Side-chain substitutions in a nanobody designed against a STAS/SEC14 domain-containing protein

The target was a STAS/SEC14 domain-containing protein from Flavobacteriaceae, modelled with this sequence: MPFHTYWEKEGIKWEFFGHVTSEEIGQANALFFNDPRSETSKYQIVHTLRTKSVEWKPVKMVDITFQDVAASLSGLQLKIAYIANQEEIRKKIEKYIEMSRHLNSNWQFRGFTDEIDARKWVNSNATD

The starting nanobody, numbered sequentially rather than by an antibody scheme, was: EVQLVESGGGVVQPGGSLRLSCAASGFTVSSYYMYWYRQAAGIERELIAAILSGGHTIYVDSVKGRFTISRDNSENTMYLQMNSLRAEDTGLYYCARLKLAGKFYLIDSGSLSWGQGTLVTVSS

In silico complex, binder last:
């Protein structure tokens, strides 16, 4: 199992570990969107501190990004917090964020090195 | 029974235009998220455009500004207007619908209902 899923009152957290594929990222996304709790969620926390590598397949990552942008444009408003300390993983997160913004996502994305700061941010009322 | 039938493909010169149609039966196009994919030889199918149930449209960079996705609810048909065509646009074009009536998601190809495709060839 490449990730654990933790539903919270107003959001979701995933902890990814080991060698993670684009298909597994898509499966994590599917778990969120197939659950009715997603409709009232305010944030996603993506924990990658135990992740060793991420396999980036551009075609699959475009599919995932379109799904997220579609949710954004349909009215779901999320803060996405990434907890990452490895440069190669941060670079891949930044590629996803850049693609999302280019496709006009209105979600908020921010990187952190620890969960405490991530949770402060996702619980803040700072909406610009 | 859900059916999606693509048409409108053909051979066109670079810089030319084509309009693809995706005629739907067994469901109402405006109630579902609908997609256009294309597949060039030796490459995986790639998503290029989407129209959401609310009418919002999304395009990948390689087609943004040149392709327009639309639908006509009275004809129960989705369209892809393709302008300024390039050799790189050559491929088999598929329309697709999300299988579940979920609001927001496209997960993988197994989550979609597909047409049979229509071939677009851009060559001089």
């Amino acid at each position: 199992m490449p990730f654990h899923t933790y539903w919270e009152k107003e959001g979701i957290k995933w902890e990814f570990f080991g060698h993670v594929t684009s298909e597994e990222i898509g499966q994590a996304n599917a778990l969120f969107f197939n659950d009715p709790r997603s409709e009232t969620s305010k944030y996603q926390i993506v924990h990658t501190l135990r992740t060793k590598s991420v396999e980036w397949k551009p075609v699959k990552m475009v599919d995932i990004t379109f799904q997220d942008v579609a949710a954004s444009l349909s009215g779901l408003q999320l803060k996405i917090a990434y907890i990452a300390n490895q440069e190669e993983i941060r670079k891949k997160i930044e590629k996803y964020i850049e693609m999302s913004r280019h496709l006009n996502s209105n979600w908020q994305f921010r990187g952190f090195t620890d969960e405490i700061d991530a949770r402060k941010w996702v619980n803040s009322n700072a909406t610009d | 029974e859900v059916q999606l039938v693509e048409s409108g493909g053909g051979v066109v010169q670079p810089g030319g235009s084509l309009r693809l149609s995706c005629a739907a039966s067994g469901f109402t196009v405006s109630s579902y998220y609908m997609y256009w994919y294309r597949q060039a030889a030796g490459i995986e199918r790639e998503l290029i455009a989407a129209i959401l149930s609310g009418g919002h449209t999304i395009y990948v960079d390689s087609v943004k500004g040149r392709f327009t996705i639309s639908r006509d609810n009275s004809e129960n048909t989705m369209y892809l207007q393709m302008n300024s065509l390039r050799a790189e646009d050559t491929g088999l074009y598929y329309c697709a619908r999300l299988k579940l009536a979920g609001k927001f998601y496209l997960i993988d190809s197994g989550s979609l209902s597909w047409g049979q495709g229509t071939l677009v060839t851009v060559s001089s």

All structures and binding effects described here came from calculation, not experiment.

The first round tested L106I in the binder's CDR3, and the substitution was predicted to be neutral. Leucine had only grazed target Q67, whereas isoleucine lay against target G26, N29 and A30. Binder Y105 meanwhile lost its contact with target F33, which may have cancelled the gain. The starting design remained the incumbent.

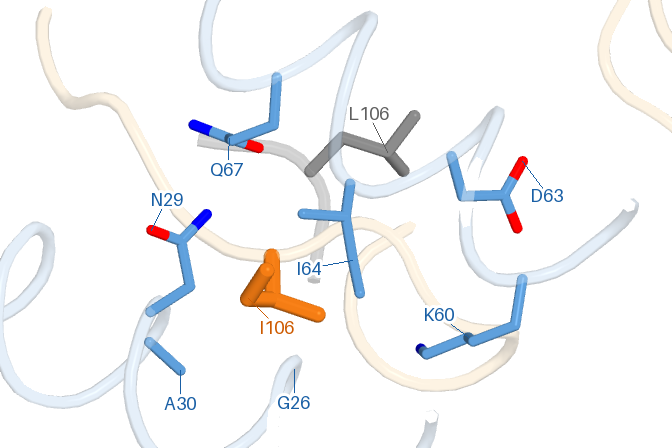
L106I, with the old side chain in gray, the new one in orange and target residues, including G26, N29, A30 and Q67, in blue. Throughout, dashed lines are the polar contacts of just the one model drawn; the discussion ignores those that don't recur across predictions.

L52Y, in CDR2, was predicted to impair binding and was dropped. The leucine had rested on target A70, but the tyrosine variant could not be placed reliably. A longer side chain with a polar tip may fit this nonpolar spot poorly, although no dependable contacts were available to confirm it.

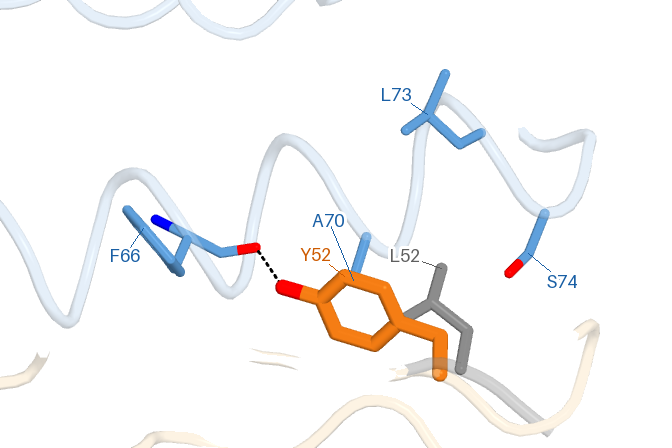
L52Y beside target F66, A70, L73 and S74.

In round three, the CDR3 substitution Y105W was strongly disfavored by the calculation. Tyrosine had lain against target F33 and Q67, and with tryptophan no trustworthy complex emerged. The larger ring system may have been too bulky for the space.

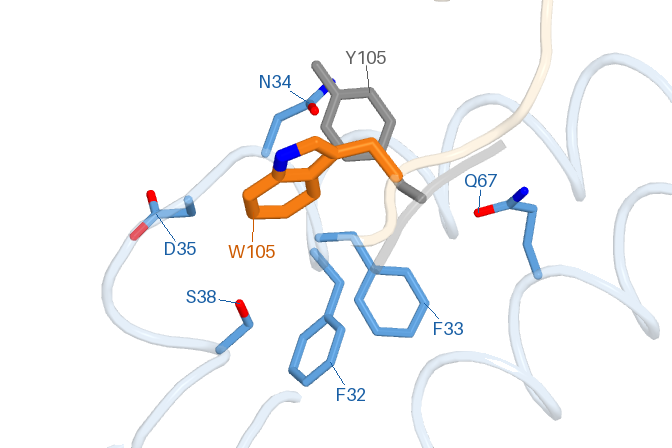
Y105W near target F33, N34 and Q67.

Y105P, at the same position, was predicted to be beneficial and became the incumbent. The ring contacts with target F33 and Q67 gave way to a backbone hydrogen bond with Q67. Elsewhere, binder Y33, E44 and L52 gained contacts with target A70, V59 and L73, respectively. Proline restricts the backbone, so a better loop shape plausibly outweighed the loss of aromatic surface.

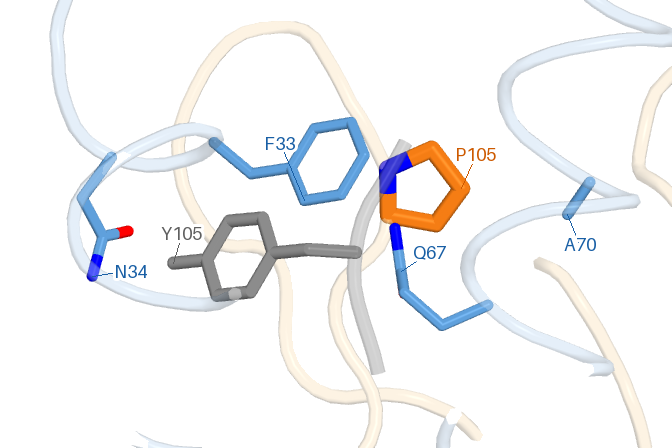
Y105P with target F33, N34, Q67 and A70.

Round five repeated L106I, now beside P105, and it was predicted to improve binding. In this background leucine had touched target A30 and Q67, with a backbone hydrogen bond to the latter. Isoleucine gave up that bond but extended its packing to target F33 and N34, while binder Y33 and I107 lost packing against target A70 and Q67, respectively. The contrast with the first round suggested that proline had repositioned the loop to suit a β-branched neighbor. I106 was carried forward.

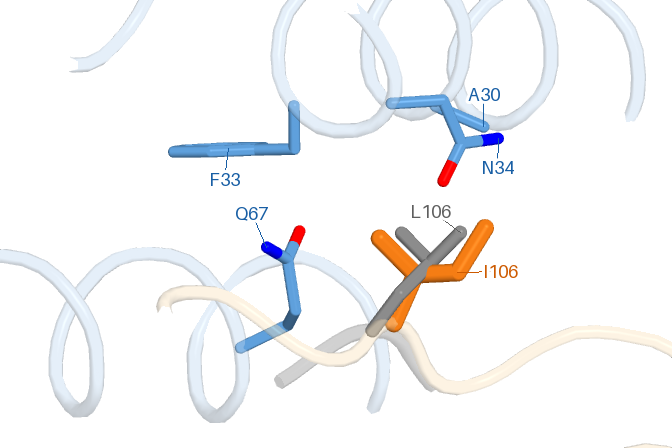
L106I with target A30, F33, N34 and Q67.

F104L, also in CDR3, underperformed by a wide margin in silico. Phenylalanine had occupied a site lined by target F33, E39, A71 and L76, and the leucine variant had no dependable binding geometry. Leucine is hydrophobic but lacks a broad, flat ring, which this site may require.

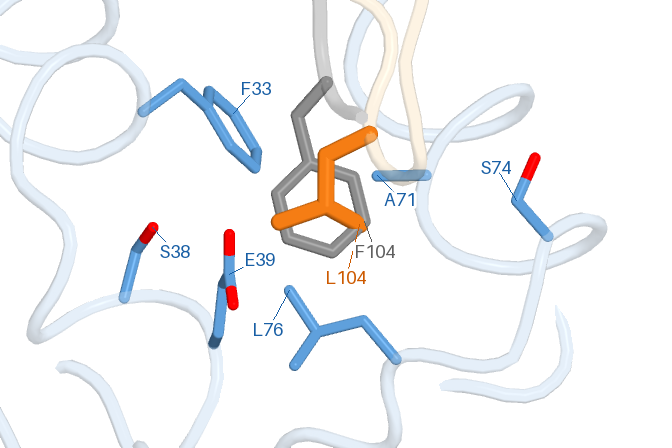
F104L among target F33, E39, A71 and L76.

Round seven returned to CDR2 with L52V, which was predicted to be strongly deleterious. Leucine had by now spanned target A70 and L73, but the shorter valine reached only A70. Although binder Y33 regained target A70, binder K64 lost its hydrogen bond to the backbone of target H102, and binder I106 parted from target F33 and Q67. Leucine's reach may therefore have helped to seat the whole nanobody.

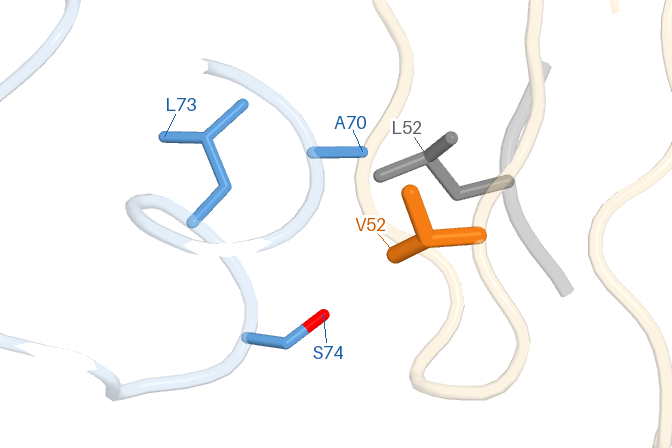
L52V beside target A70, L73 and S74.

The calculation strongly disfavored the next variant, H56L/F104M. Binder H56, in CDR2, had touched target L73, while F104 had filled its site beside target F33. The double variant could not be positioned with confidence. Exchanging a rigid ring for flexible methionine was a plausible cause, but its effect could not be separated from that of H56L.

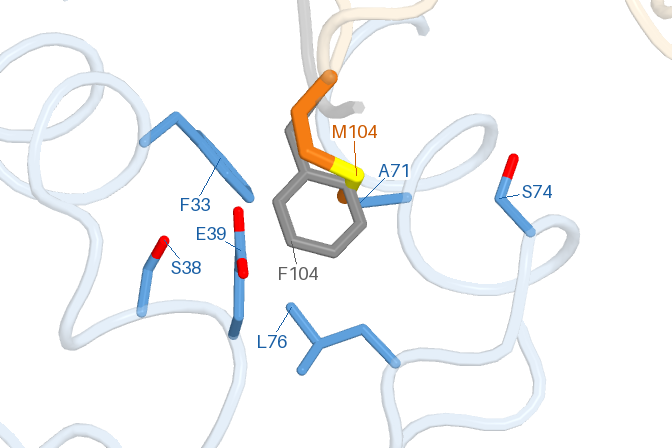
F104M among target F33, E39, A71 and L76.

F104I, in round nine, was predicted to impair binding severely. Isoleucine still met target F33 and A71 but no longer reached E39 or L76, and binder E44 lost contact with target V59. A branched aliphatic side chain apparently filled only part of the space that the ring had occupied.

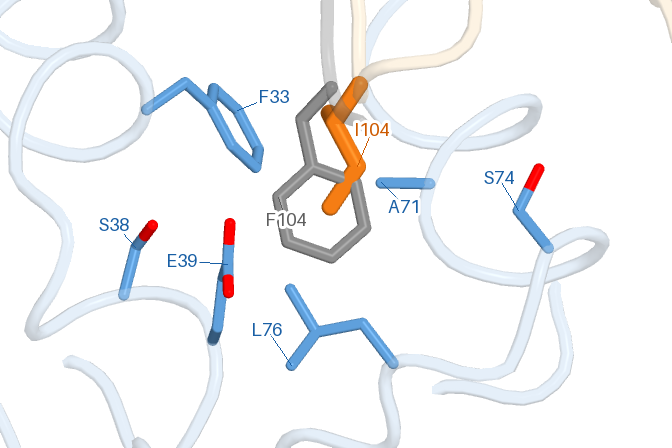
F104I with target F33, E39, A71 and L76.

Round ten combined two CDR3 substitutions, L98P/F104Y, and the variant far outperformed the incumbent in silico. Position 98 made no persistent contact with the target as either leucine or proline. Tyrosine kept the same target neighbors as phenylalanine: F33, E39, A71 and L76. Binder Y33 gained packing against target A70, as did binder I107 against target F66 and Q67, while binder E44, K64 and I106 lost their respective contacts with target V59, H102 and F33. These exchanges did not readily explain so large a gain, and this round alone could not assign it to either substitution. Both entered the new incumbent.

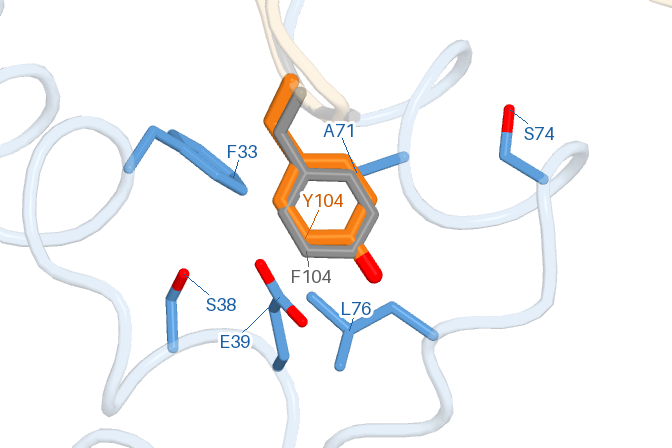
F104Y among target F33, S38, E39, A71 and L76.

I106Y followed and was predicted to be highly deleterious. Isoleucine had nestled against target A30 and N34, whereas tyrosine touched A30 and Q67. Binder Y104 also picked up a contact with target S74. The long aromatic side chain seemed to fit this helical surface less well than compact isoleucine, which was retained.

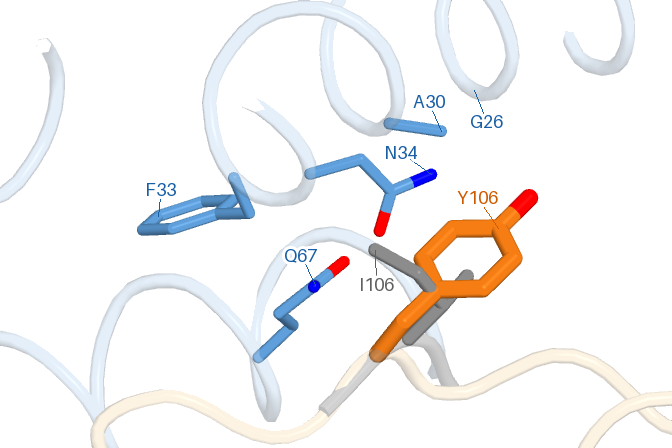
I106Y near target A30, F33, N34 and Q67.

In round twelve, Y104L greatly underperformed in silico. Leucine kept target F33, E39 and L76 and added S38, but lost A71. Binder Y33 and I106 lost their packing against target A70 and N34, respectively, and a hydrogen bond from binder framework residue Y37 to target D63 disappeared. Removing the ring thus appeared to unsettle the interface well beyond its own site.

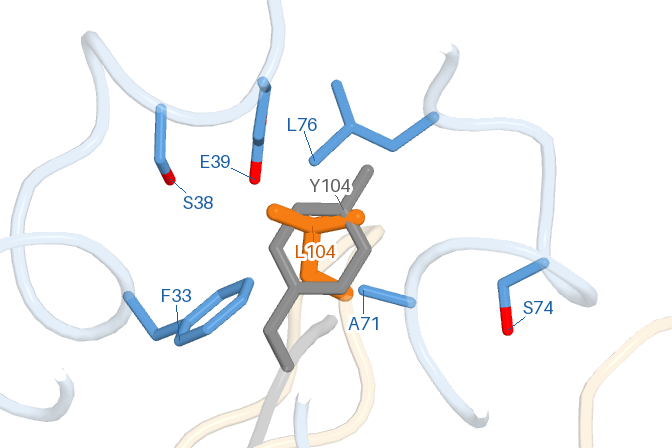
Y104L with target F33, S38, E39, A71 and L76.

I58V/Y104N was heavily disfavored by the calculation. Binder I58, in CDR2, had sat within a hydrophobic patch formed by target F66, V69, A70, L73 and L103. Valine shortened that side chain, while asparagine replaced the ring at 104 with a small polar amide. Both removed nonpolar surface, but no reliable complex was obtained, and neither could be blamed individually.

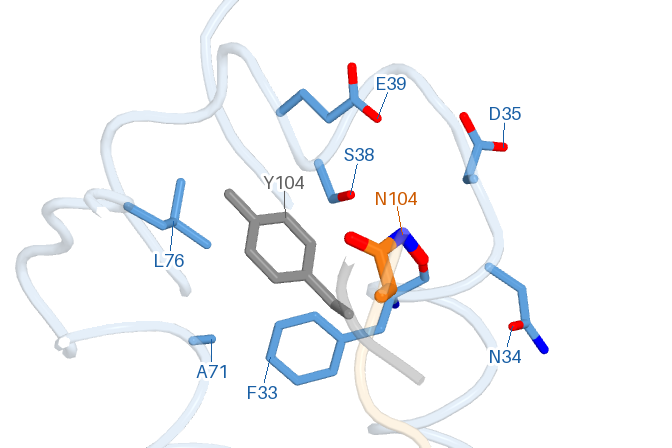
Y104N near target F33, N34, E39, A71 and L76.

Round fourteen tested the reversion Y104F with P98 still in place, and it was predicted to impair binding sharply. Phenylalanine retained all of tyrosine's target neighbors and added S38. Binder P105 gained target A70, and binder H56 lost target L73. Because only a hydroxyl had been removed, the comparison indicated that tyrosine mattered in this background and that L98P alone did not reproduce the gain of round ten. A polar ring edge may suit the vicinity of target E39, although the contacts showed no hydrogen bond to account for the effect.

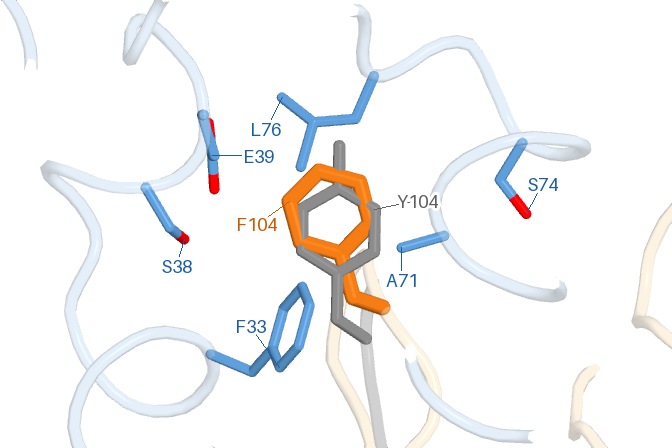
Y104F among target F33, S38, E39, A71 and L76.

With L52F, the prediction was strongly deleterious. Phenylalanine touched target A70 and L73 just as leucine had, but binder I58 lost both residues and binder Y33 lost A70. New contacts from binder P105 to target A70 and from binder I106 to target F33 did not compensate. The ring probably crowded its neighbors off the helix, a reading also consistent with L52Y.

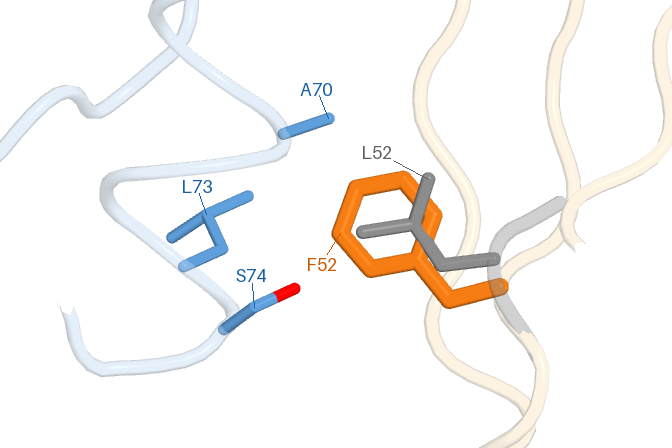
L52F beside target A70, L73 and S74.

Y104H was predicted to be neutral, leaving the incumbent unchanged. Histidine contacted target F33 and A71 but not E39 or L76, and binder Y33 lost its packing against target A70. Isoleucine had reached the same target residues in round nine and fared badly, albeit in an earlier background, so contacts alone did not explain the result. Histidine shares with tyrosine a flat ring bearing a polar group, which may be what this site rewards.

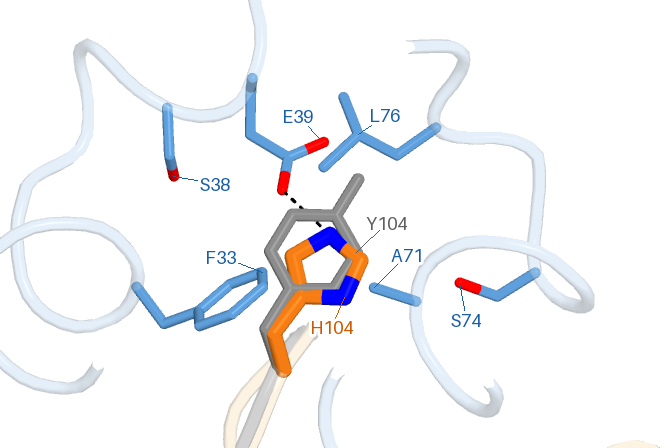
Y104H with target F33, E39, A71 and L76.

The best design overall was that of round ten, L98P/F104Y/Y105P/L106I, which was predicted to bind far better than the starting nanobody and had a confidently modelled interface. Its sequence was: EVQLVESGGGVVQPGGSLRLSCAASGFTVSSYYMYWYRQAAGIERELIAAILSGGHTIYVDSVKGRFTISRDNSENTMYLQMNSLRAEDTGLYYCARPKLAGKYPIIDSGSLSWGQGTLVTVSS

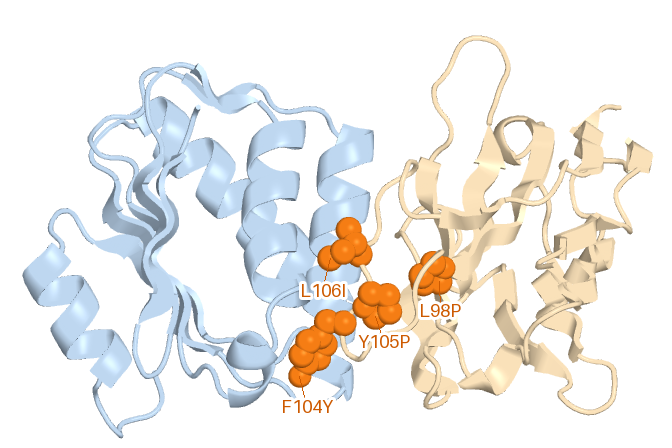
The final complex, with the target in pale blue, the binder in pale orange and the side chains of L98P/F104Y/Y105P/L106I as orange spheres.

Taken together, the predictions favored a binder that covered the target's helical surface from F66 to L73 with closely fitting nonpolar side chains. Binder L47, A50, I58, V60 and I107 gathered around target F66, while binder L52 and I58 covered target A70 and L73. Polar contacts accompanied this core: binder Y33, Y37 and D61 formed hydrogen bonds with target S74, D63 and H102, respectively, the backbone of binder I107 bonded to target Q67, and binder D108 formed a salt bridge with target K60. Most of these positions were never varied, so their importance was inferred from the model alone.

Among the positions that were varied, the calculation favored leucine at 52 and an aromatic ring with a polar group at 104, where tyrosine and histidine performed comparably. It favored proline at 105 and, once that proline was present, isoleucine at 106. Proline at 98 accompanied the best design without a demonstrated benefit of its own. The predictions argued against valine or aromatic rings at 52, aliphatic side chains at 104, loss of the Y104 hydroxyl, tryptophan at 105 and tyrosine at 106.